Side-chain replacements in a nanobody against formamidopyrimidine-DNA glycosylase

The target was formamidopyrimidine-DNA glycosylase (MutM) from Thermomicrobium roseum.

Target sequence: PELPEVETIRRTLAPVLIGALVIGALRGEHPEDILLDPWPVFARRVRRHRIVALERRGKYLAARFEDGDRLVIHLGMTGELRLSHPATAPGKHCHLALVLRSLRPLPPSLVDQRQRFLLRYLDIRRFGRIALLDQAGWETFTARLGPEPLDPTLDPRALWSRLRERRTAIKAALLDQALLAGIGNIYADEALFQARLHPARRCQTLSLDEVERLLVALRTVLSAAIENAGTTIRDYRDGQGRAGSFQSRLQVYGKPAGTPCPRCGTGLARIRIAGRSSVFCPRCQPLH

Starting nanobody, numbered sequentially rather than by an antibody scheme: EVQLVESGGGLVQPGGSLRLSCAASGFTFSDYEMGWFRQAPGQEREFVAAITRSGDSTDYSDSAKGRFTISRDNAKNTVYLQMNSLKPEDTGVYFCARGIWEYFSWGMDVWGQGTQVTVSS

Computed backbone of the complex, before any changes:
């Protein structure tokens, strides 16, 4: 999950989670691979916290509690958050659950007679992470993250100035969460295609006009992905368990080499950048 | 001091196999995720494989998937990389690395010296 998938999860969970009280936690298969804290510490600390906001920073989801503490969740590659009735079996790869009590009526398929429901964390590969952070910890953590690409006040000149200090490929820079928060392999490829920039272009060679085009392309692709509930290749689901639909609108990501470019018909090319496959159109995205 | 020492590299023909080992010392091995990386001449270091603390879950680069297997033995403080169906493009120096989580950012804080793997006919 990249920024659009995490934002879709935030939007779909927020109506259920905001206002709910965490009354306990249930241990699943391998919470030790997910939690920063030992299970007993986590289970004790999370209890009696009321969720007052559900926030996103880059690829990180944060449930903010009344006291200012946050439950911070990174889904890794295969993490899933699932709402369930307390009687529903956890299924495979469930590593932990929060037991929550709702302040408002929810459907009987979701809550028991005491208005309790579960937020389960499932993760096939177990590269996701969950931690409790106080306000100071959250501030320290988020200070390392770059600006939000969808923030309308993000100045293209400021981004350009930071890119000029870098000699790496632009795709590698886009994957760097310290430069811009929330961009991964899918949306880097899609934005670079839309901006007509070769993924191997060195950051220091980009003009201000090219950076402006890139930022517009990023915002366009990310906003369209959010409007389509994100991209599901295999596993991503929103807070209601539904697949995203943006995969039908992908222009280059995941396409085999030789696939006709949707803009000009030239066979798409594939290279590796920062250990990741990058798909681009060699005619539309010249290296120069 | 914290150390990672790789072994098992060598010269092998295409289609051959090698098993790399990485002996860890100076830290509580079972508390850390571990990874293998490689670097070909003139190229940047690239990810090959990673394994969780318990060893129950693994991840692979596209080029390694299906041919390489990462495993660990927490009792022996060792992580392994079984490499099958080797190709000339697998040639490079292979590094073992200790994973560190800094507020959900997976990175590598300790690296071994590397072991050379050469796949040549």
């Amino acid at each position: 999950p990249e920024l659009p998938e995490v934002e879709t999860i935030r939007r779909t969970l927020a109506p259920v989670l905001i206002g709910a009280l965490v009354i306990g936690a249930l241990r699943g298969e391998h919470p030790e691979d997910i939690l920063l804290d030992p299970w007993p510490v986590f289970a004790r600390r999370v209890r009696r916290h009321r969720i007052v906001a559900l926030e996103r920073r880059g690829k990180y989801l944060a449930a903010r509690f009344e006291d200012g503490d946050r439950l911070v969740i990174h889904l890794g590659m295969t993490g899933e958050l699932r709402l369930s009735h307390p009687a529903t079996a956890p299924g495979k790869h469930c590593h932990l659950a929060l037991v929550l009590r709702s302040l408002r009526p929810l459907p009987p398929s979701l809550v028991d007679q005491r208005q309790r429901f579960l937020l389960r964390y499932l993760d096939i590969r177990r590269f996701g992470r969950i931690a409790l952070l106080d306000q100071a910890g959250w501030e320290t953590f988020t200070a390392r993250l770059g600006p939000e690409p969808l923030d309308p006040t993000l100045d293209p000149r400021a981004l350009w100035s930071r890119l000029r200090e870098r000699r790496t490929a632009i795709k590698a820079a886009l994957l760097d969460q310290a430069l811009l928060a929330g961009i991964g392999n899918i949306y880097a490829d899609e934005a670079l295609f839309q901006a007509r920039l070769h993924p191997a272009r060195r950051c220091q060679t980009l003009s201000l006009d090219e950076v402006e085009r890139l930022l517009v392309a990023l915002r366009t692709v990310l906003s369209a992905a959010i409007e389509n509930a994100g991209t599901t290749i295999r596993d991503y689901r929103d807070g209601q368990g539904r697949a995203g639909s943006f995969q039908s609108r992908l222009q280059v990501y995941g396409k085999p080499a030789g696939t006709p470019c949707p803009r000009c018909g030239t066979g798409l090319a594939r290279i590796r950048i920062a250990g990741r496959s990058s798909v681009f159109c060699p005619r539309c995205q010249p290296l120069h | 001091e914290v150390q990672l020492v790789e072994s098992g590299g060598g010269l092998v023909q295409p289609g051959g196999s090698l098993r790399l080992s990485c002996a860890a010392s100076g830290f509580t091995f079972s508390d850390y995720e571990m990874g293998w990386f490689r670097q070909a001449p003139g190229q940047e270091r690239e990810f090959v494989a990673a394994i969780t603390r318990s060893g129950d879950s693994t991840d692979y680069s596209d080029s390694a998937k299906g041919r390489f297997t990462i495993s660990r033995d927490n009792a022996k403080n060792t992580v392994y990389l079984q490499m099958n169906s080797l190709k000339p493009e697998d040639t490079g120096v292979y590094f073992c690395a200790r994973g560190i989580w800094e507020y959900f950012s997976w990175g590598m804080d300790v690296w071994g010296q590397g072991t050379q793997v050469t796949v040549s006919s």

All structures were computed, and effects on binding were predicted from them rather than measured.

The first design was E33T/S105P, and its predicted binding outlook was strongly positive. The starting nanobody had no reliable placement on the target, but now Thr33 in CDR1 rested against target Phe127 and hydrogen-bonded to target Arg129. A short, neutral side chain plausibly fitted beside that aromatic ring better than a long, charged one. Pro105 in CDR3 made no lasting contact. This design became the current lead.

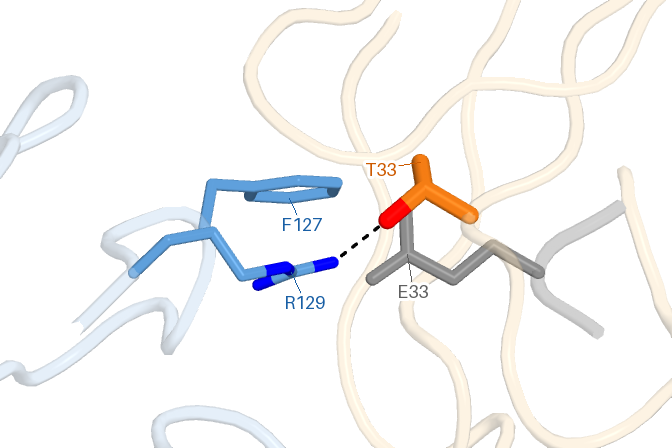
E33T with target Phe127 and Arg129, showing the old side chain in gray, the new one in orange and target residues in blue. The close-ups each come from a single predicted structure, whose polar contacts are dashed; the description keeps to bonds found in a majority of the models.

Next came I100T/P105S, which neither raised nor lowered predicted affinity appreciably. In CDR3, Thr100 lay against target Leu36 and hydrogen-bonded through its backbone to target Arg129, just as isoleucine had; a backbone bond can survive a change of side chain. Position 105 stayed out of steady contact. Binder Asp62 gained a salt bridge to target Arg272 without evident net benefit, and the lead was unchanged.

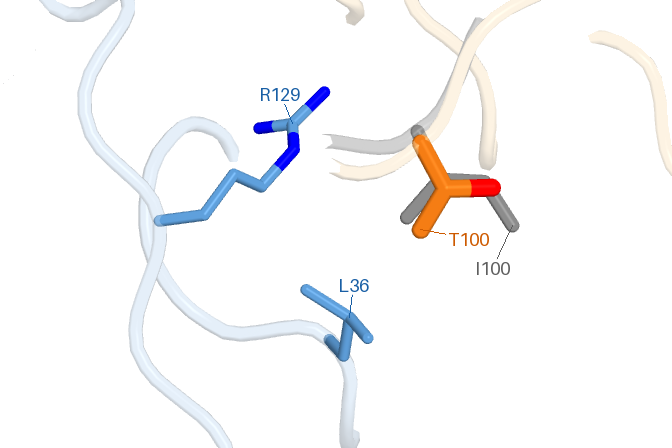
I100T with target Leu36 and Arg129.

The S54K replacement greatly reduced predicted affinity. Ser54 in CDR2 had hydrogen-bonded to target Asp33 through both its backbone and its hydroxyl. Lysine still touched Asp33 but made neither bond, and it brought a positive charge near target Arg126. Lysine beside an aspartate can look attractive, yet this site apparently depended on serine's short reach and bonding geometry. Ser54 was kept.

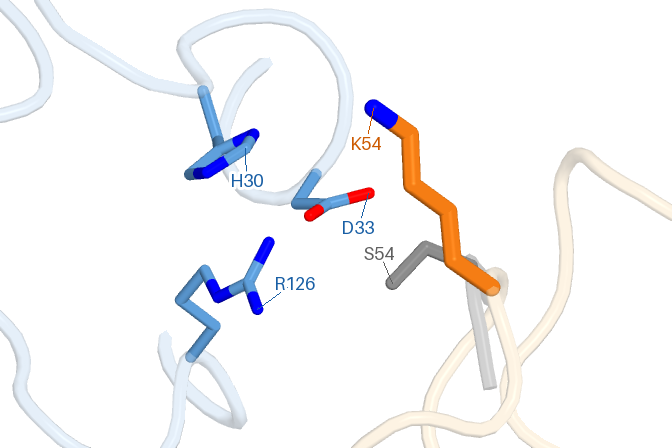
S54K with target His30, Asp33 and Arg126.

What P105S alone did to modelled binding was strengthen it. Neither proline nor serine engaged the target steadily, so the contacts did not explain the gain, though serine may have relaxed a constrained loop. This became the current lead. Because it differed from the start only by E33T, that replacement could now be credited with the first large improvement. The result also suggested that I100T had earlier offset the benefit of restoring serine.

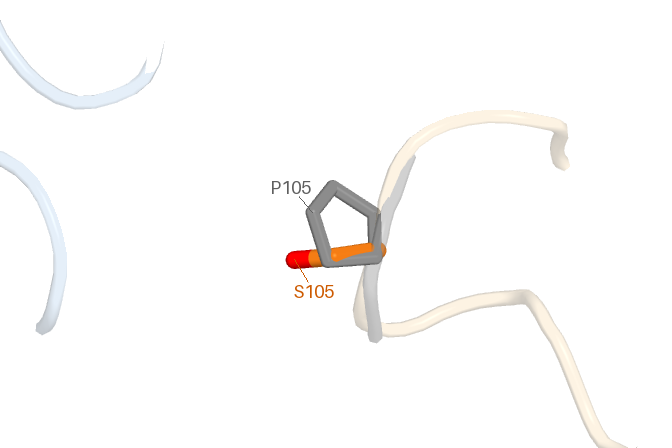
P105S, with no target residue close enough to be drawn.

For A50S/F104Y/S105E, the predicted outlook was strongly negative. In the lead, Ala50 in CDR2 sat against target Phe127, Phe104 in CDR3 lay against target Arg276, and Ser105 had no steady partner. The new design could not be placed with confidence, leaving no trustworthy contacts to compare. A hydroxyl at position 50 might have disturbed a snug nonpolar contact, but the replacements could not be separated here. None was adopted.

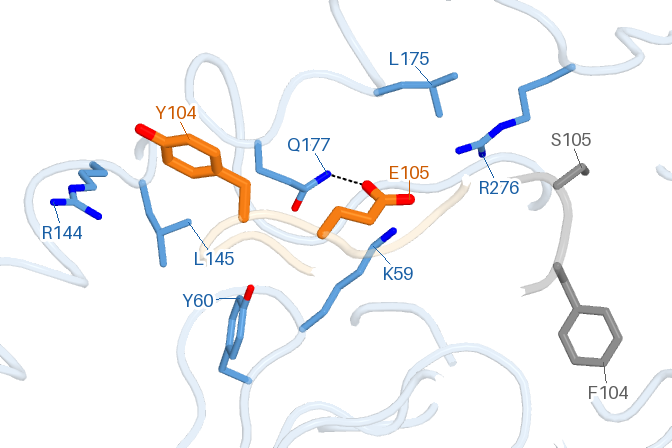
F104Y and S105E, with the old binder laid onto the new pose, among target residues including Lys59, Tyr60, Gln177 and Arg276.

With F104W/S105E/W106Y, all in CDR3, computed affinity stayed about level with the current lead. Trp104 preserved the contact with target Arg276, and Glu105 found no regular partner. Trp106 had touched target Leu145, Asp176, Gln177 and Ala178 and hydrogen-bonded to Asp176, whereas Tyr106 touched Leu175, Asp176 and Gln177 without that bond. Exchanging aromatic rings seemed tolerable in this combination, and the lead stood.

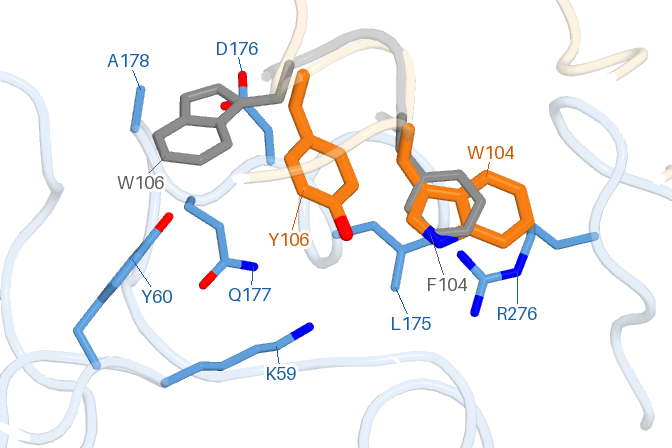
W106Y and F104W with target residues including Leu175, Asp176, Gln177 and Arg276.

The T52Q/R53Y pair in CDR2 sharply reduced predicted affinity. Thr52 had nestled against target Arg126 and Phe127, while Arg53 lay against target Asp33 and hydrogen-bonded to the target backbone at Glu32 and Leu35. Afterwards no dependable binding arrangement emerged. Tyrosine cannot reproduce arginine's spread of hydrogen-bond donors, and glutamine may have been too long for threonine's space, so either could have been responsible. Both were discarded.

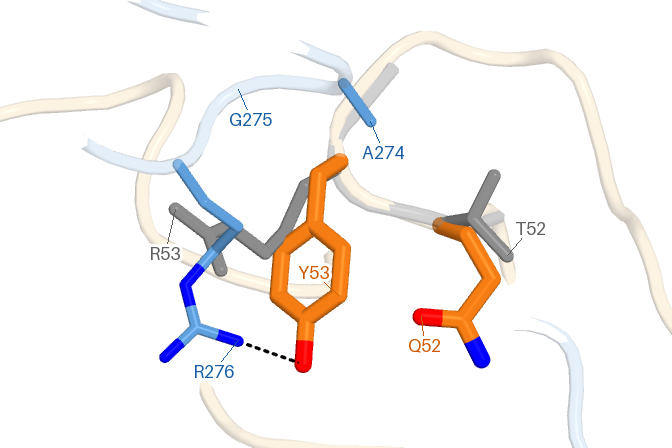
R53Y and T52Q, with the old binder laid onto the new pose, beside target Ala274, Gly275 and Arg276.

D31E/F104Y/S105E left modelled binding essentially as it was. Positions 31, in CDR1, and 105 had no stable contact before or after. Tyr104 stayed against target Arg276 and added a hydrogen bond to it. Elsewhere, binder Asp59 gained a salt bridge to the same arginine, while binder Glu44 lost one to target Arg202, perhaps an even trade. The lead did not change, but tolerance of F104Y/S105E here pointed to A50S as the likely cause of the earlier loss with that pair.

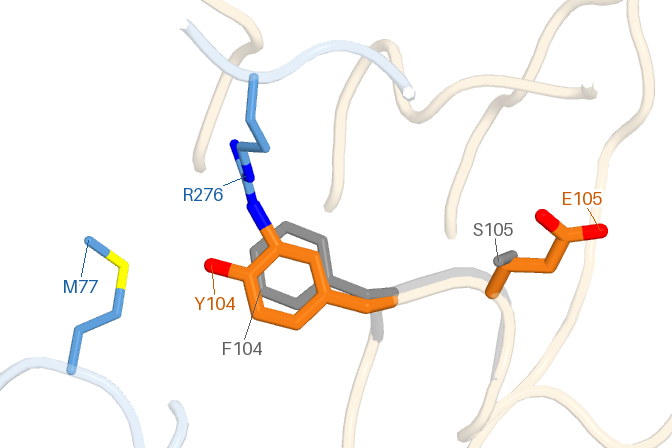
F104Y and S105E with target Met77 and Arg276.

The computed binding outlook for I100E/F104Y/S105E was slightly positive. Glu100 kept the backbone hydrogen bond to target Arg129 and touched target Leu36, which Ile100 had not steadily done in this lead. Tyr104 stayed on target Arg276, Glu105 remained unengaged, and binder Trp106 shifted from target Leu145 and Ala178 to Leu175. Added negative charge may have suited this arginine-rich surface, although neither new glutamate formed a salt bridge and no replacement was tested alone. All three were carried forward in the current lead.

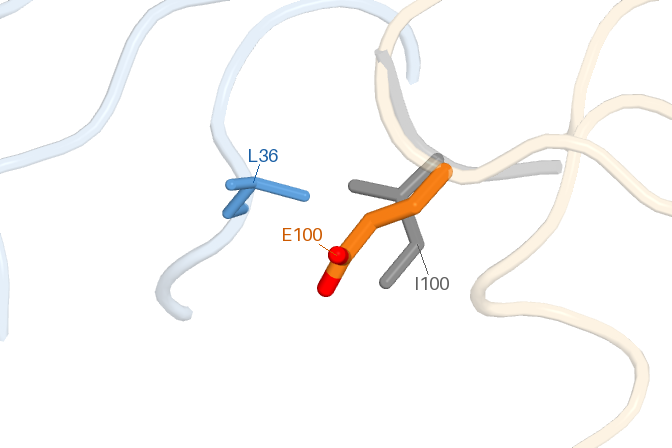
I100E with target Leu36.

E100V/V110Y followed, and predicted affinity fell slightly. Val100 retained glutamate's contacts with target Leu36 and Arg129, and CDR3 position 110 had no persistent contact as either valine or tyrosine. The contacts therefore offered no explanation; lost charge or an effect of the larger ring on loop shape were both possible. Neither replacement was kept.

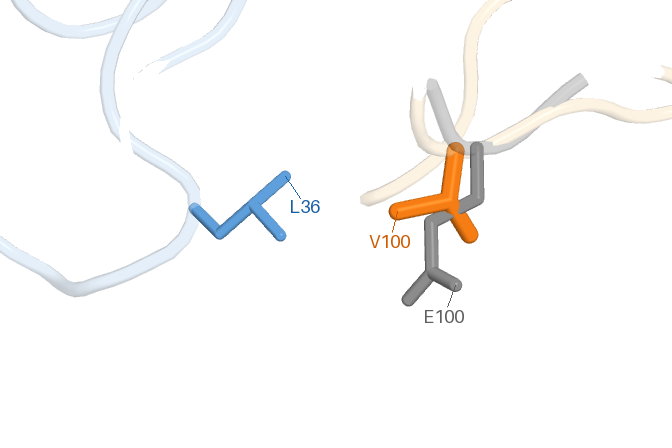
E100V with target Leu36.

The T33M/E100I replacements were about neutral for predicted affinity. Met33 lay against target Phe127 and Arg129, giving up threonine's hydrogen bond, and binder Ala50 lost contact with Phe127. Ile100 made the same contacts as Glu100. Methionine's extra packing may have covered the losses, which suggested that E33T had helped more by removing glutamate than by supplying a particular hydrogen bond. The lead was retained.

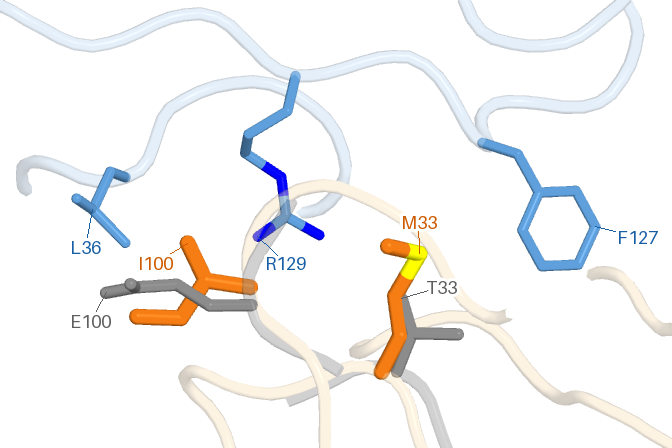
E100I and T33M with target Leu36, Phe127 and Arg129.

What E102P did to modelled binding was weaken it greatly. Glu102 in CDR3 had hydrogen-bonded to target Tyr60 and rested against both Tyr60 and His74; proline kept only the His74 contact. Proline has no polar side-chain group and restricts the backbone, so it probably both removed an anchor and reshaped the loop. Consistent with a wider shift, binder Arg53, Asp56 and Trp106 each lost some packing. A new salt bridge between binder Glu105 and target Lys59 did not compensate, and Glu102 stayed.

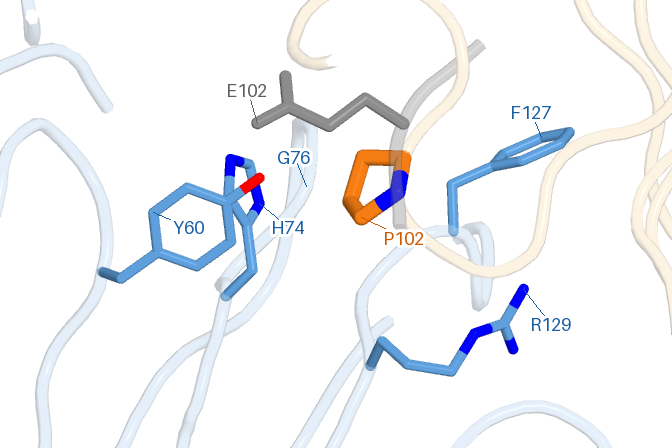
E102P with target Tyr60, His74, Gly76, Phe127 and Arg129.

For T52Y/W101D, the binding prediction was strongly negative. Trp101 in CDR3 had occupied a largely hydrophobic site formed by target Leu36, Tyr60, Val72, His74, Arg129, Ala131 and Phe141, while Thr52 met target Arg126 and Phe127. The altered nanobody had no credible docked position. A small, charged aspartate would be a poor filler for tryptophan's site, but tyrosine could also have crowded position 52, so the blame could not be assigned to one. The design was dropped.

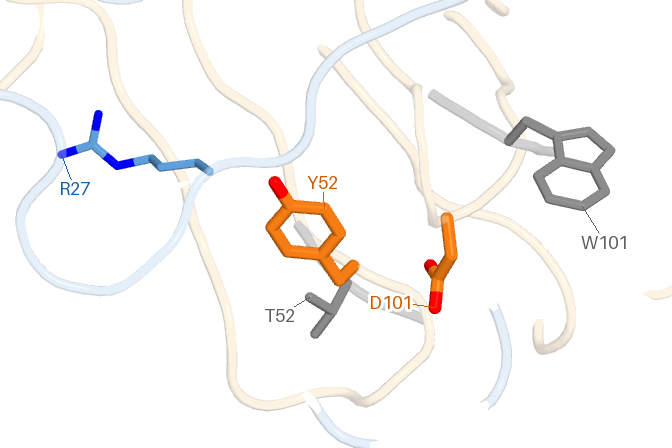
W101D and T52Y, with the old binder laid onto the new pose, near target Arg27.

With E100I/W106Y, predicted affinity was lower than for the current lead. Ile100 kept the backbone bond to target Arg129 but lost touch with Leu36. Trp106 had covered target Leu175, Asp176 and Gln177, whereas Tyr106 retained only Gln177 and hydrogen-bonded to target Lys59. Binder Glu46 also lost its salt bridge to target Arg272. Reduced packing was a plausible cause, but each replacement had appeared in a roughly neutral design, so the cost seemed to depend on context. Neither was adopted.

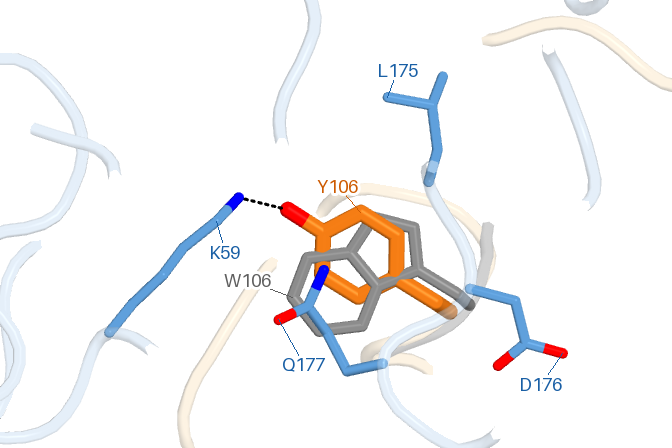
W106Y with target Lys59, Leu175, Asp176 and Gln177.

The best design overall was E33T/I100E/F104Y/S105E. It had a confidently modelled interface and was predicted to bind far better than the start, mostly through E33T.

Final sequence: EVQLVESGGGLVQPGGSLRLSCAASGFTFSDYTMGWFRQAPGQEREFVAAITRSGDSTDYSDSAKGRFTISRDNAKNTVYLQMNSLKPEDTGVYFCARGEWEYYEWGMDVWGQGTQVTVSS

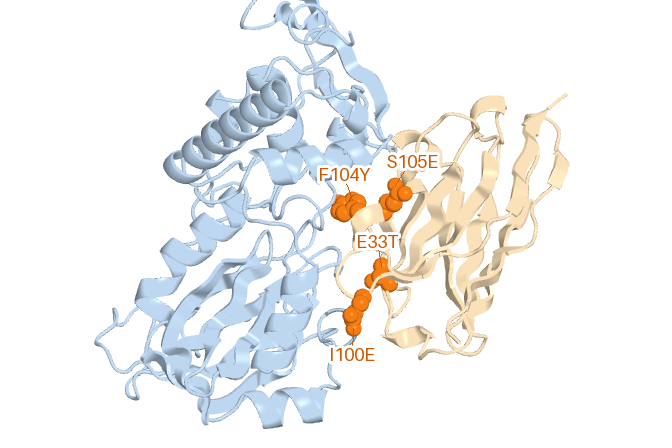
The whole final complex, with the target in pale blue, the binder in pale orange and the side chains of E33T/I100E/F104Y/S105E as orange spheres.

Taken together, the predictions favored an uncharged residue at binder position 33, threonine or apparently methionine, against target Phe127, with compact Ala50 and Thr52 alongside. They favored keeping Arg53 and Ser54 as hydrogen-bond partners around target Asp33, a large aromatic at 101 in the hydrophobic site, and Glu102 facing target Tyr60. Several aromatics served at 104 against target Arg276, while tryptophan was the safer choice at 106. Position 100 was more permissive, with a possible slight preference for glutamate, and 105 accepted serine or glutamate. In the final model, binder Glu44, Glu46, Asp56 and Asp59 also paired with target arginines, though these positions were never varied.

The predictions argued against glutamate at 33, lysine at 54 and proline at 102 or 105. On the less direct evidence of combined replacements, they also disfavored serine at 50, larger residues at 52, tyrosine at 53 and aspartate at 101.